# Mutating a minibinder against a cadherin domain-containing protein

The target was a cadherin domain-containing protein from a marine sediment metagenome.

Target sequence: MQDVIYKDPEAKLNYPVDFTDILDDADSTLTGEAAVATKTDGTSDASVIDTLSKSGLVLTVPLKGGADGEDYVIIIKATGNSSGLIGVVSLEMRVRVEEIGNF

Starting binder: GITVTFDTPSDVTVTLLGAKEIEEDGYTFVKARIEIEKDGDVFVRNLMYGRPSSEKSFTFKHSPVFEDSDLSDDEVTINFITVTLN

Modelled complex:
């Protein structure tokens, strides 16, 4: 699953990742959760990710800021509490100033 | 077709003004135009989400927060927007 979103620099977006189908049936919570934002030129930018939150097997990744014209790949990881399996999900975030009249 | 549904706080109203598919660079996007009303303030936003065109249908769920110069002083959070392309 490879989601792509467009986001205005001033917008914030809470991106939920449900790890249920990625992890083991025995898992009930997540450990070791992390999210890393990388620009297409390979440089990191932690400023576009706010504090992660979780509930059960769902990890919520708050996305913010970003520079107009930049594309970010957000790699999101979490570990199942019983199995120790590591789930990995990616999201492409394209940051662009929104033109309200352009639909 | 495209289905867009909203789960909103009690003080926020969201109306779907339009939705369409856009194909670009091997991706299929849904672009949605929404009107948001809170405390008498009304504004419009475009939202755009997609996946590789090889995925014939998809569902995308997220919680946007709007924070721009058109708001009085408050962020507006929509609990969830769910976009389905089928």
């Amino acid at each position: 699953m490879q989601d792509v979103i467009y986001k205005d620099p001033e917008a914030k977006l809470n991106y939920p990742v449900d790890f249920t189908d990625i992890l083991d049936d025995a898992d009930s919570t997540l450990t070791g959760e992390a999210a890393v934002a990388t620009k297409t030129d390979g440089t990191s930018d932690a400023s576009v990710i706010d504090t992660l939150s979780k509930s059960g097997l769902v990890l919520t990744v708050p996305l913010k800021g970003g520079a107009d014209g930049e594309d970010y790949v957000i790699i999101i990881k979490a570990t199942g509490n019983s199995s120790g399996l590591i789930g990995v999900v990616s999201l492409e975030m394209r940051v662009r100033v929104e033109e309200i009249g352009n639909f | 077709g495209i289905t867009v549904t909203f789960d909103t706080p009690s003080d926020v109203t969201v109306t779907l003004l339009g939705a369409k598919e856009i194909e670009e660079d091997g991706y299929t996007f849904v672009k949605a135009r929404i009107e948001i009303e809170k405390d008498g303030d009304v504004f419009v936003r475009n939202l755009m989400y997609g996946r590789p065109s090889s995925e014939k249908s998809f569902t995308f769920k997220h919680s946007p927060v709007f924070e721009d110069s058109d708001l009085s002083d408050d962020e507006v959070t929509i609990n969830f927007i769910t976009v389905t392309l089928n």

Every structure and outcome below reflects a computed picture of the interface, and none was measured in a lab.

## Phe29→Tyr/Arg33→Ile/Arg45→Gln

In the starting binder, which served as the template, Phe29 rested on the target's Val4 and Tyr6. Arg33 hydrogen-bonded to the backbone of target Ile100 and lay against target Phe103, while Arg45 only grazed Ile100.

The mutant was predicted to bind much more weakly. It could not be placed reliably on the target, so its contacts were unknown. Isoleucine cannot make arginine's side-chain hydrogen bond, but any of the three mutations could have contributed.

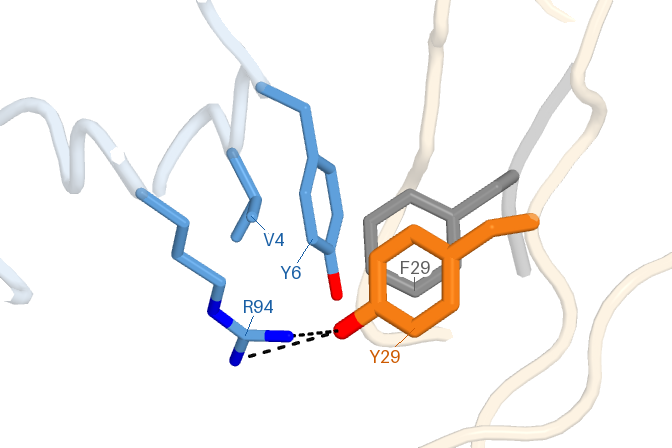
Phe29→Tyr, with the old side chain in gray, the new one in orange, and target Val4, Tyr6 and Arg94 in blue. The close-ups each come from a single predicted structure, whose polar contacts are dashed; the text goes by what most predictions agree on, which may be fewer bonds.

## Arg45→Leu

Here binder Arg45, on strand 4 and just within reach of target Ile100, was changed alone.

Predicted affinity was lower, and no dependable binding mode emerged. So faint a contact did not explain the loss. The target's nearby tail is acidic, however, so removing a positive charge may have reduced the attraction.

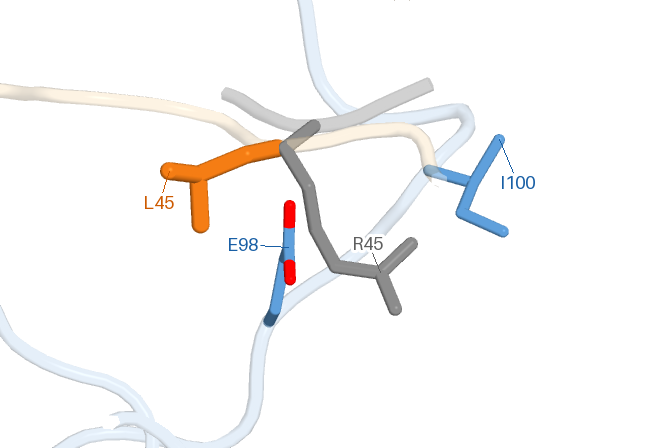
Arg45→Leu beside target Glu98 and Ile100.

## Val44→Ala/Asn46→Phe/Pro52→Tyr/Glu55→Asn

Binder Val44 sat against target Ile100, and Asn46 touched target Glu98 while hydrogen-bonding to the backbone of target Asn102. Pro52 and Glu55 brushed the target's Gln2 and Met1, respectively.

The predicted effect was strongly negative, and the binder's position became uncertain. Alanine offers less hydrophobic surface than valine, and phenylalanine lacks asparagine's amide, so the hold on the target's tail may have suffered twice.

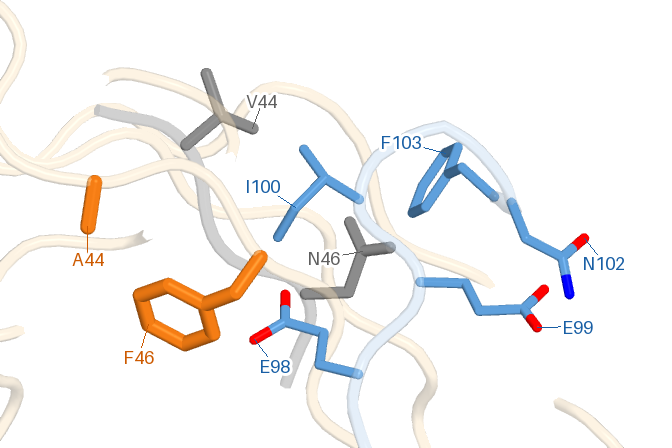
Asn46→Phe and Val44→Ala, overlaid on the template's pose, near target Glu98, Ile100 and Asn102.

## Tyr49→Met/Arg51→His/Phe60→Ile/Glu67→Arg

On binder strand 4, Tyr49 leaned on target Ile5 and Arg51 formed a salt bridge with target Asp3. On strand 5, Phe60 covered the target's Asp3, Ile5 and Tyr15, and Glu67 paired with its Lys12.

This combination was predicted to bind much more tightly and became the template.

Met49 and Ile60 both stayed against target Ile5, with Ile60 keeping Asp3 but giving up Tyr15. His51 hydrogen-bonded to target Asp3 and touched Gln2, while Arg67 lay at the edge of target Glu10. Binder Asn46 also gained a hydrogen bond to the backbone of target Ile100. Replacing two aromatic rings with slimmer side chains may have let the strands settle together, although no single mutation could be credited.

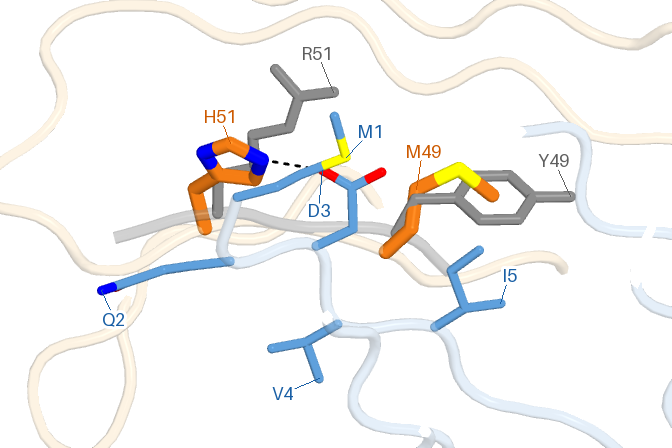
Arg51→His and Tyr49→Met along target Met1 through Ile5.

## Gly18→Trp/Asn46→Lys/Val65→Tyr

Binder Gly18 had marginal contact with target Phe103. Asn46 now hydrogen-bonded to the target's Glu98 and to its backbone at Ile100 and Asn102, and Val65 lay against target Lys12, paired with it through the backbone.

By the score, the mutant was far inferior, and it yielded no trustworthy complex. Lysine might look like a good partner for Glu98, but its long side chain probably could not reproduce asparagine's compact hydrogen-bond network. The two new aromatics may have added to the cost.

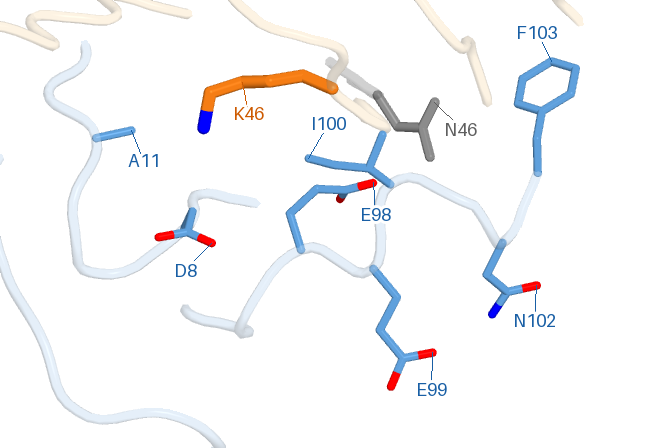
Asn46→Lys, superimposed on the template's pose, with target residues including Glu98, Ile100 and Asn102.

## Tyr27→Trp/His51→Phe/Lys61→Glu/Val65→Ser

The template's Tyr27 contacted target Val4, and its His51 hydrogen-bonded to target Asp3. Lys61 skimmed the target's Tyr15 and Pro16, and Val65 sat on its Lys12.

These mutations were predicted to diminish binding sharply, leaving no reliable structure to inspect. Phenylalanine offers Asp3 no side-chain hydrogen bond, and glutamate adds negative charge near an acidic target, so both were plausible contributors.

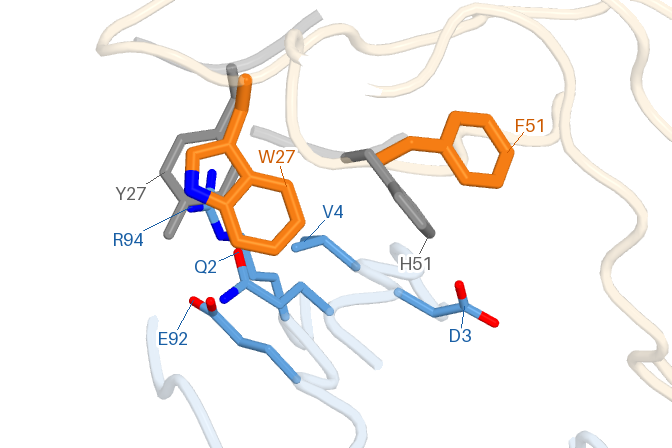
Tyr27→Trp and His51→Phe, placed on the template's pose, near target Asp3, Val4 and Arg94.

## Lys31→Asn/Gly50→Ser/Pro52→Phe

Binder Lys31 hydrogen-bonded to the backbone of target Asn102 and ran alongside Phe103. Gly50 shared a backbone hydrogen bond with target Val4, and Pro52 scarcely reached target Gln2.

Predicted affinity was far lower, with the docking left unresolved. Asparagine may have been too short to stand in for lysine, and even a small side chain at position 50 could have crowded the paired strands.

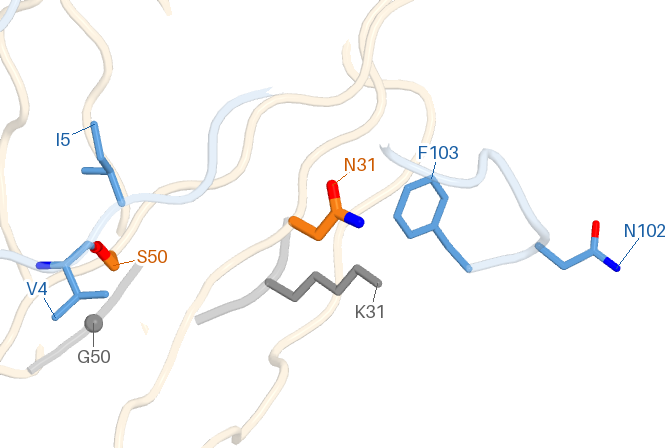
Gly50→Ser and Lys31→Asn with target Val4, Ile5, Asn102 and Phe103.

## Tyr27→Thr/Phe29→Leu/Asn46→Asp/Ser69→Asp

The binder's Tyr27 and Phe29 together covered target Val4, and Phe29 also met target Tyr6. Asn46 held the target's tail, whereas Ser69, in a binder loop, had no consistent partner.

The result was a large predicted loss of binding, without a credible pose. Removing both rings probably exposed Val4, and aspartate at position 46 would put a negative charge beside target Glu98.

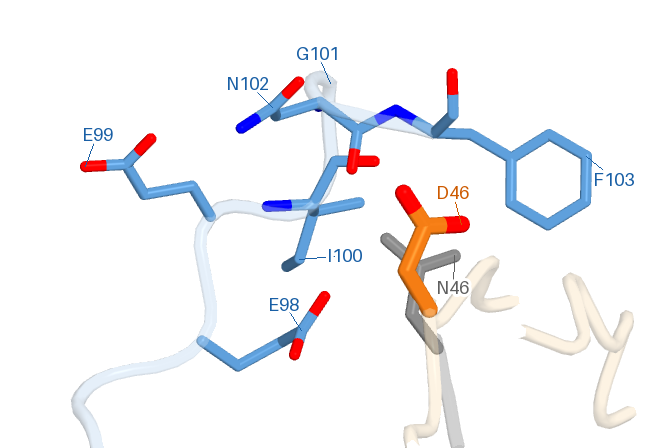
Asn46→Asp, overlaid on the template's pose, beside target Glu98 through Phe103.

## Phe80→Leu

Phe80, on binder strand 6, pressed against target Pro16.

Leucine was predicted to boost binding, and the mutation was carried forward. Leu80 made only glancing contact with Pro16, so the gain was not explained by added contact. The ring may have been a little too bulky for this spot.

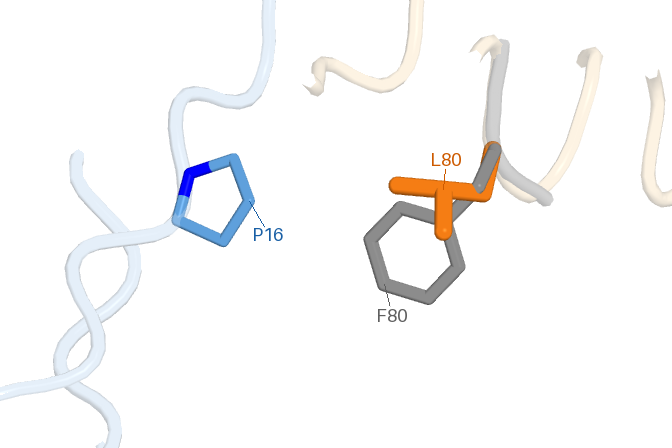
Phe80→Leu next to target Pro16.

## Arg45→Lys

In the updated template, Arg45 lightly touched target Glu98 and Ile100.

The mutant was predicted to bind far more weakly. Lys45 kept only the faint contact with Glu98. Elsewhere, binder Tyr27 picked up target Arg94, but Arg67 lost a salt bridge that it had by then formed with target Glu10. Since leucine had also been unfavorable and lysine preserved the charge, arginine's reach or its broad guanidinium group probably mattered, though the local contacts hardly accounted for so large a drop.

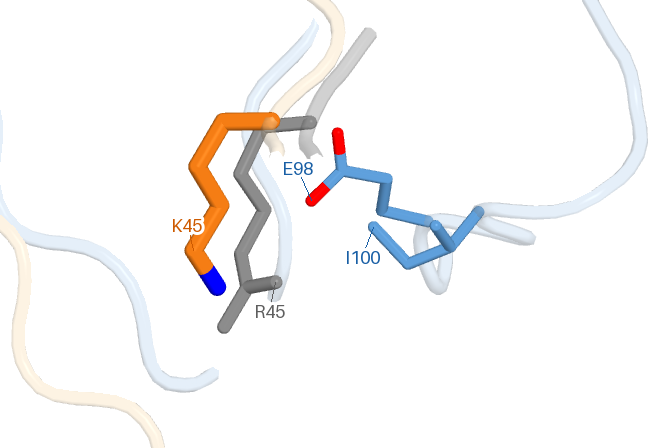
Arg45→Lys with target Glu98 and Ile100.

## Gly18→Ile/Arg33→Lys/Glu55→Trp/Glu75→Trp

Binder Gly18 and Glu55 were at the fringes of target Phe103 and Met1, respectively. Arg33 engaged the target's Ile100 backbone and Phe103, and Glu75 formed a salt bridge with target Lys12.

The predicted effect was negative. Ile18, Trp55 and Trp75 settled against target Phe103, Met1 and Lys12, and Lys33 kept arginine's contacts. However, the Lys12 salt bridge was gone, as was binder Asn46's hydrogen bond to target Ile100. The added hydrophobic contact apparently did not repay those polar losses.

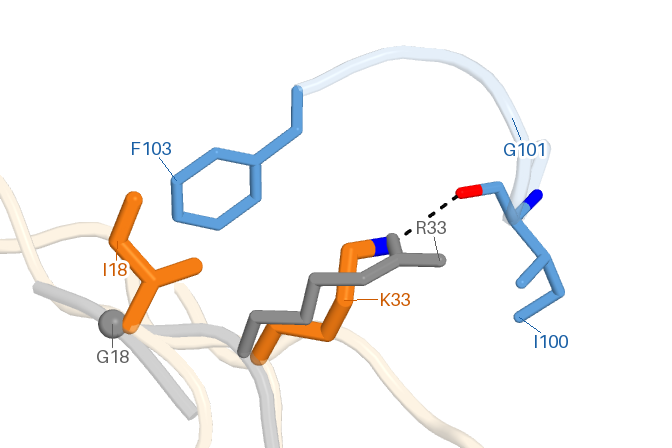
Arg33→Lys and Gly18→Ile around target Ile100, Gly101 and Phe103.

## Arg33→Gln/Met49→Gln/Gly50→Arg

The template's Arg33 held target Ile100 and Phe103, its Met49 lay on target Ile5, and its Gly50 paired with the backbone of target Val4.

This mutant was greatly inferior by the score and could not be docked with any certainty. Arginine may not have fitted where glycine sat, and glutamine is a more polar neighbor for Ile5 than methionine.

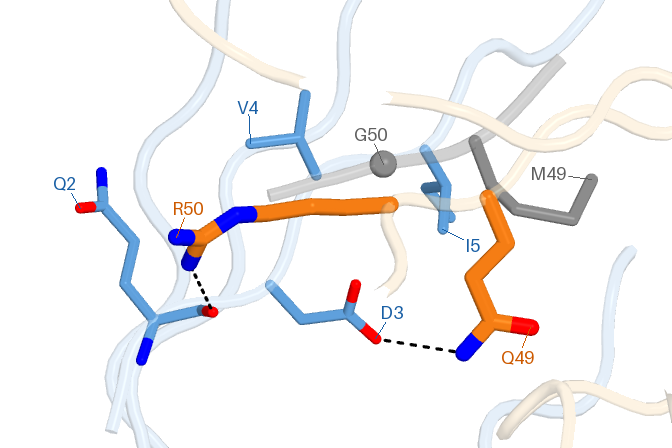
Gly50→Arg and Met49→Gln facing target Gln2 through Ile5.

## Tyr27→Phe/Lys31→Arg/Ile60→Val

Binder Tyr27 met target Val4, Lys31 engaged target Asn102 and Phe103, and Ile60 rested on target Asp3 and Ile5.

Although each mutation was conservative, together they were predicted to diminish binding severely. No dependable contacts were available to show why. A lost hydroxyl, a bulkier charged group and a shorter hydrophobic side chain could each have disturbed a close fit.

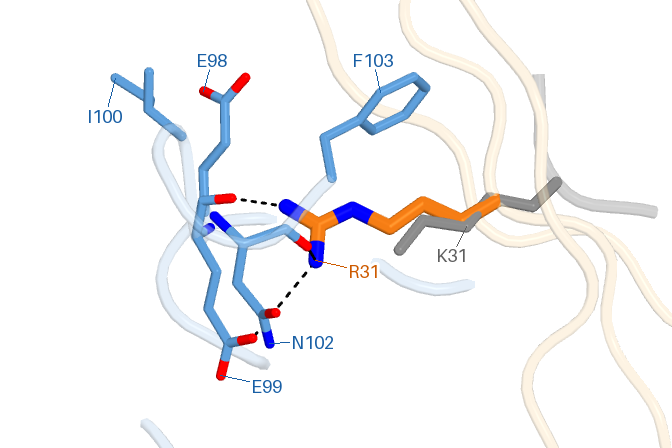
Lys31→Arg near target residues including Asn102 and Phe103.

## Arg45→Ser/Ile60→Leu/Lys61→Arg

The binder's Arg45 bordered target Glu98 and Ile100, Ile60 contacted target Asp3 and Ile5, and Lys61 just reached target Tyr15 and Pro16.

Much weaker binding was predicted, and the arrangement of the complex was unclear. Losing Arg45 was a reasonable suspect given the single mutants there, but the other two mutations could not be cleared.

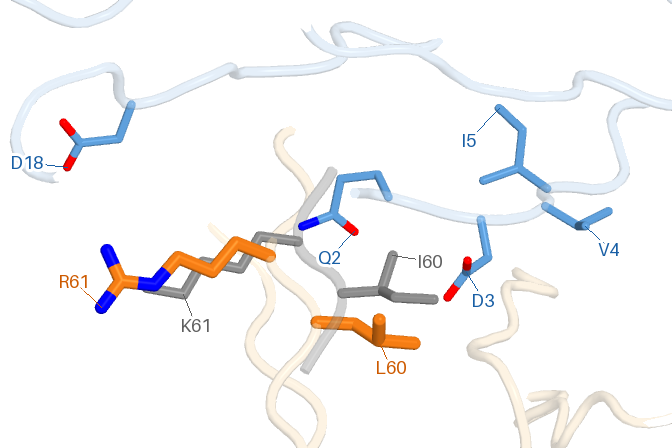
Ile60→Leu and Lys61→Arg with target residues including Asp3, Ile5 and Asp18.

## Ala32→Ile/Met48→Ile/His51→Arg

Binder Ala32 grazed target Phe103, and Met48 lay against target Tyr6 while sharing a backbone hydrogen bond with it. His51 touched the target's Met1, Gln2 and Asp3, hydrogen-bonding to Asp3.

Predicted affinity was higher, making this the new template.

Ile32 and Ile48 kept their predecessors' contacts. Arg51, the starting residue at that position, restored the salt bridge to Asp3 and still touched Met1, while binder Ser63 gained packing against target Asn14. The charge pair was an appealing explanation, but isoleucine favors β-strands and may also have helped.

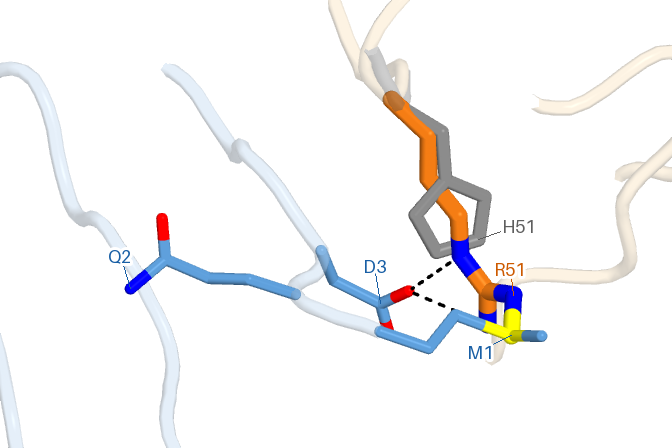
His51→Arg beside target Met1, Gln2 and Asp3.

## Arg51→Asp

This mutation reversed the charge of binder Arg51, which contacted target Met1 and paired with Asp3.

Its predicted effect was strongly negative. Asp51 had no stable partner, and the binder shifted. Its Tyr27 left target Val4, and both Val44 and Asn46 lost their hold on target Ile100. Repulsion between the two aspartates probably helped to dislodge contacts well beyond the mutated site.

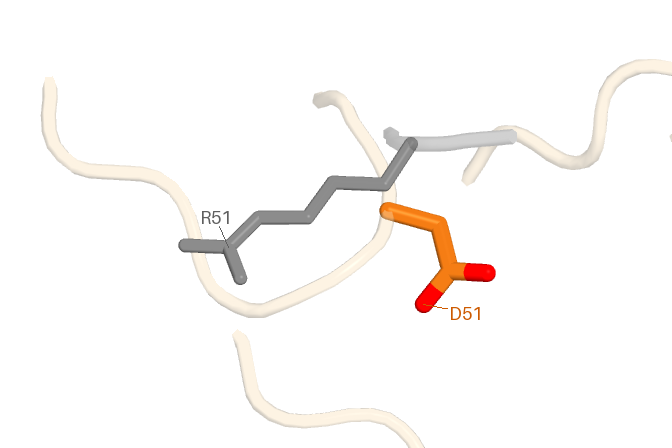
Arg51→Asp, with the template laid onto the mutant's pose and no target residues drawn.

## Val65→Trp

Binder Val65, on strand 5, sat against target Lys12 and hydrogen-bonded to it backbone to backbone.

With tryptophan, predicted affinity was much lower. Both local interactions survived, but binder Ser63 lost its packing against target Asn14, and the salt bridges from Arg67 to target Glu10 and from Glu75 to target Lys12 disappeared. The large ring probably displaced its neighbors.

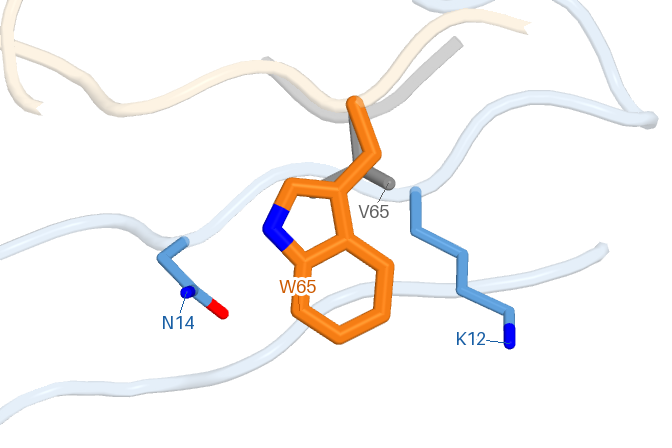
Val65→Trp with target Lys12 and Asn14.

## The resulting design and what the target favors

The best design carried Ala32→Ile/Met48→Ile/Tyr49→Met/Phe60→Ile/Glu67→Arg/Phe80→Leu, with position 51 back at arginine. It was predicted to bind much more tightly than the starting binder, and its interface was modelled with confidence.

Final binder: GITVTFDTPSDVTVTLLGAKEIEEDGYTFVKIRIEIEKDGDVFVRNLIMGRPSSEKSFTIKHSPVFRDSDLSDDEVTINLITVTLN

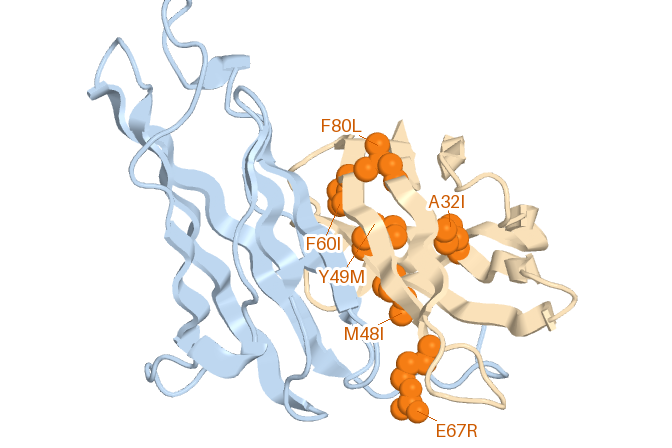
The final complex, with the target in pale blue, the binder in pale orange and the side chains that differ from the start as orange spheres.

The predictions favored a binder that paired its backbone with two target segments, using positions 48 and 50 for target Tyr6 and Val4, and positions 63 and 65 for target Asn14 and Lys12. Around these, the preferred design kept glycine at 50, compact valine at 65, Tyr27 and Phe29 over target Val4, and nonaromatic hydrophobic residues at 48, 49, 60 and 80. It held the target's tail through Lys20, Lys31, Arg33, Val44 and Asn46. Most of these positions were changed only in groups or not at all, so their individual requirements remained tentative.

Complementary charges completed the favored interface: binder Arg45, Arg51, Arg67 and Glu75 formed salt bridges with target Glu98, Asp3, Glu10 and Lys12, respectively. The single mutants gave the clearest predicted advice, which was to keep arginine at 45 even over lysine, choose leucine over phenylalanine at 80, and avoid aspartate at 51 and tryptophan at 65.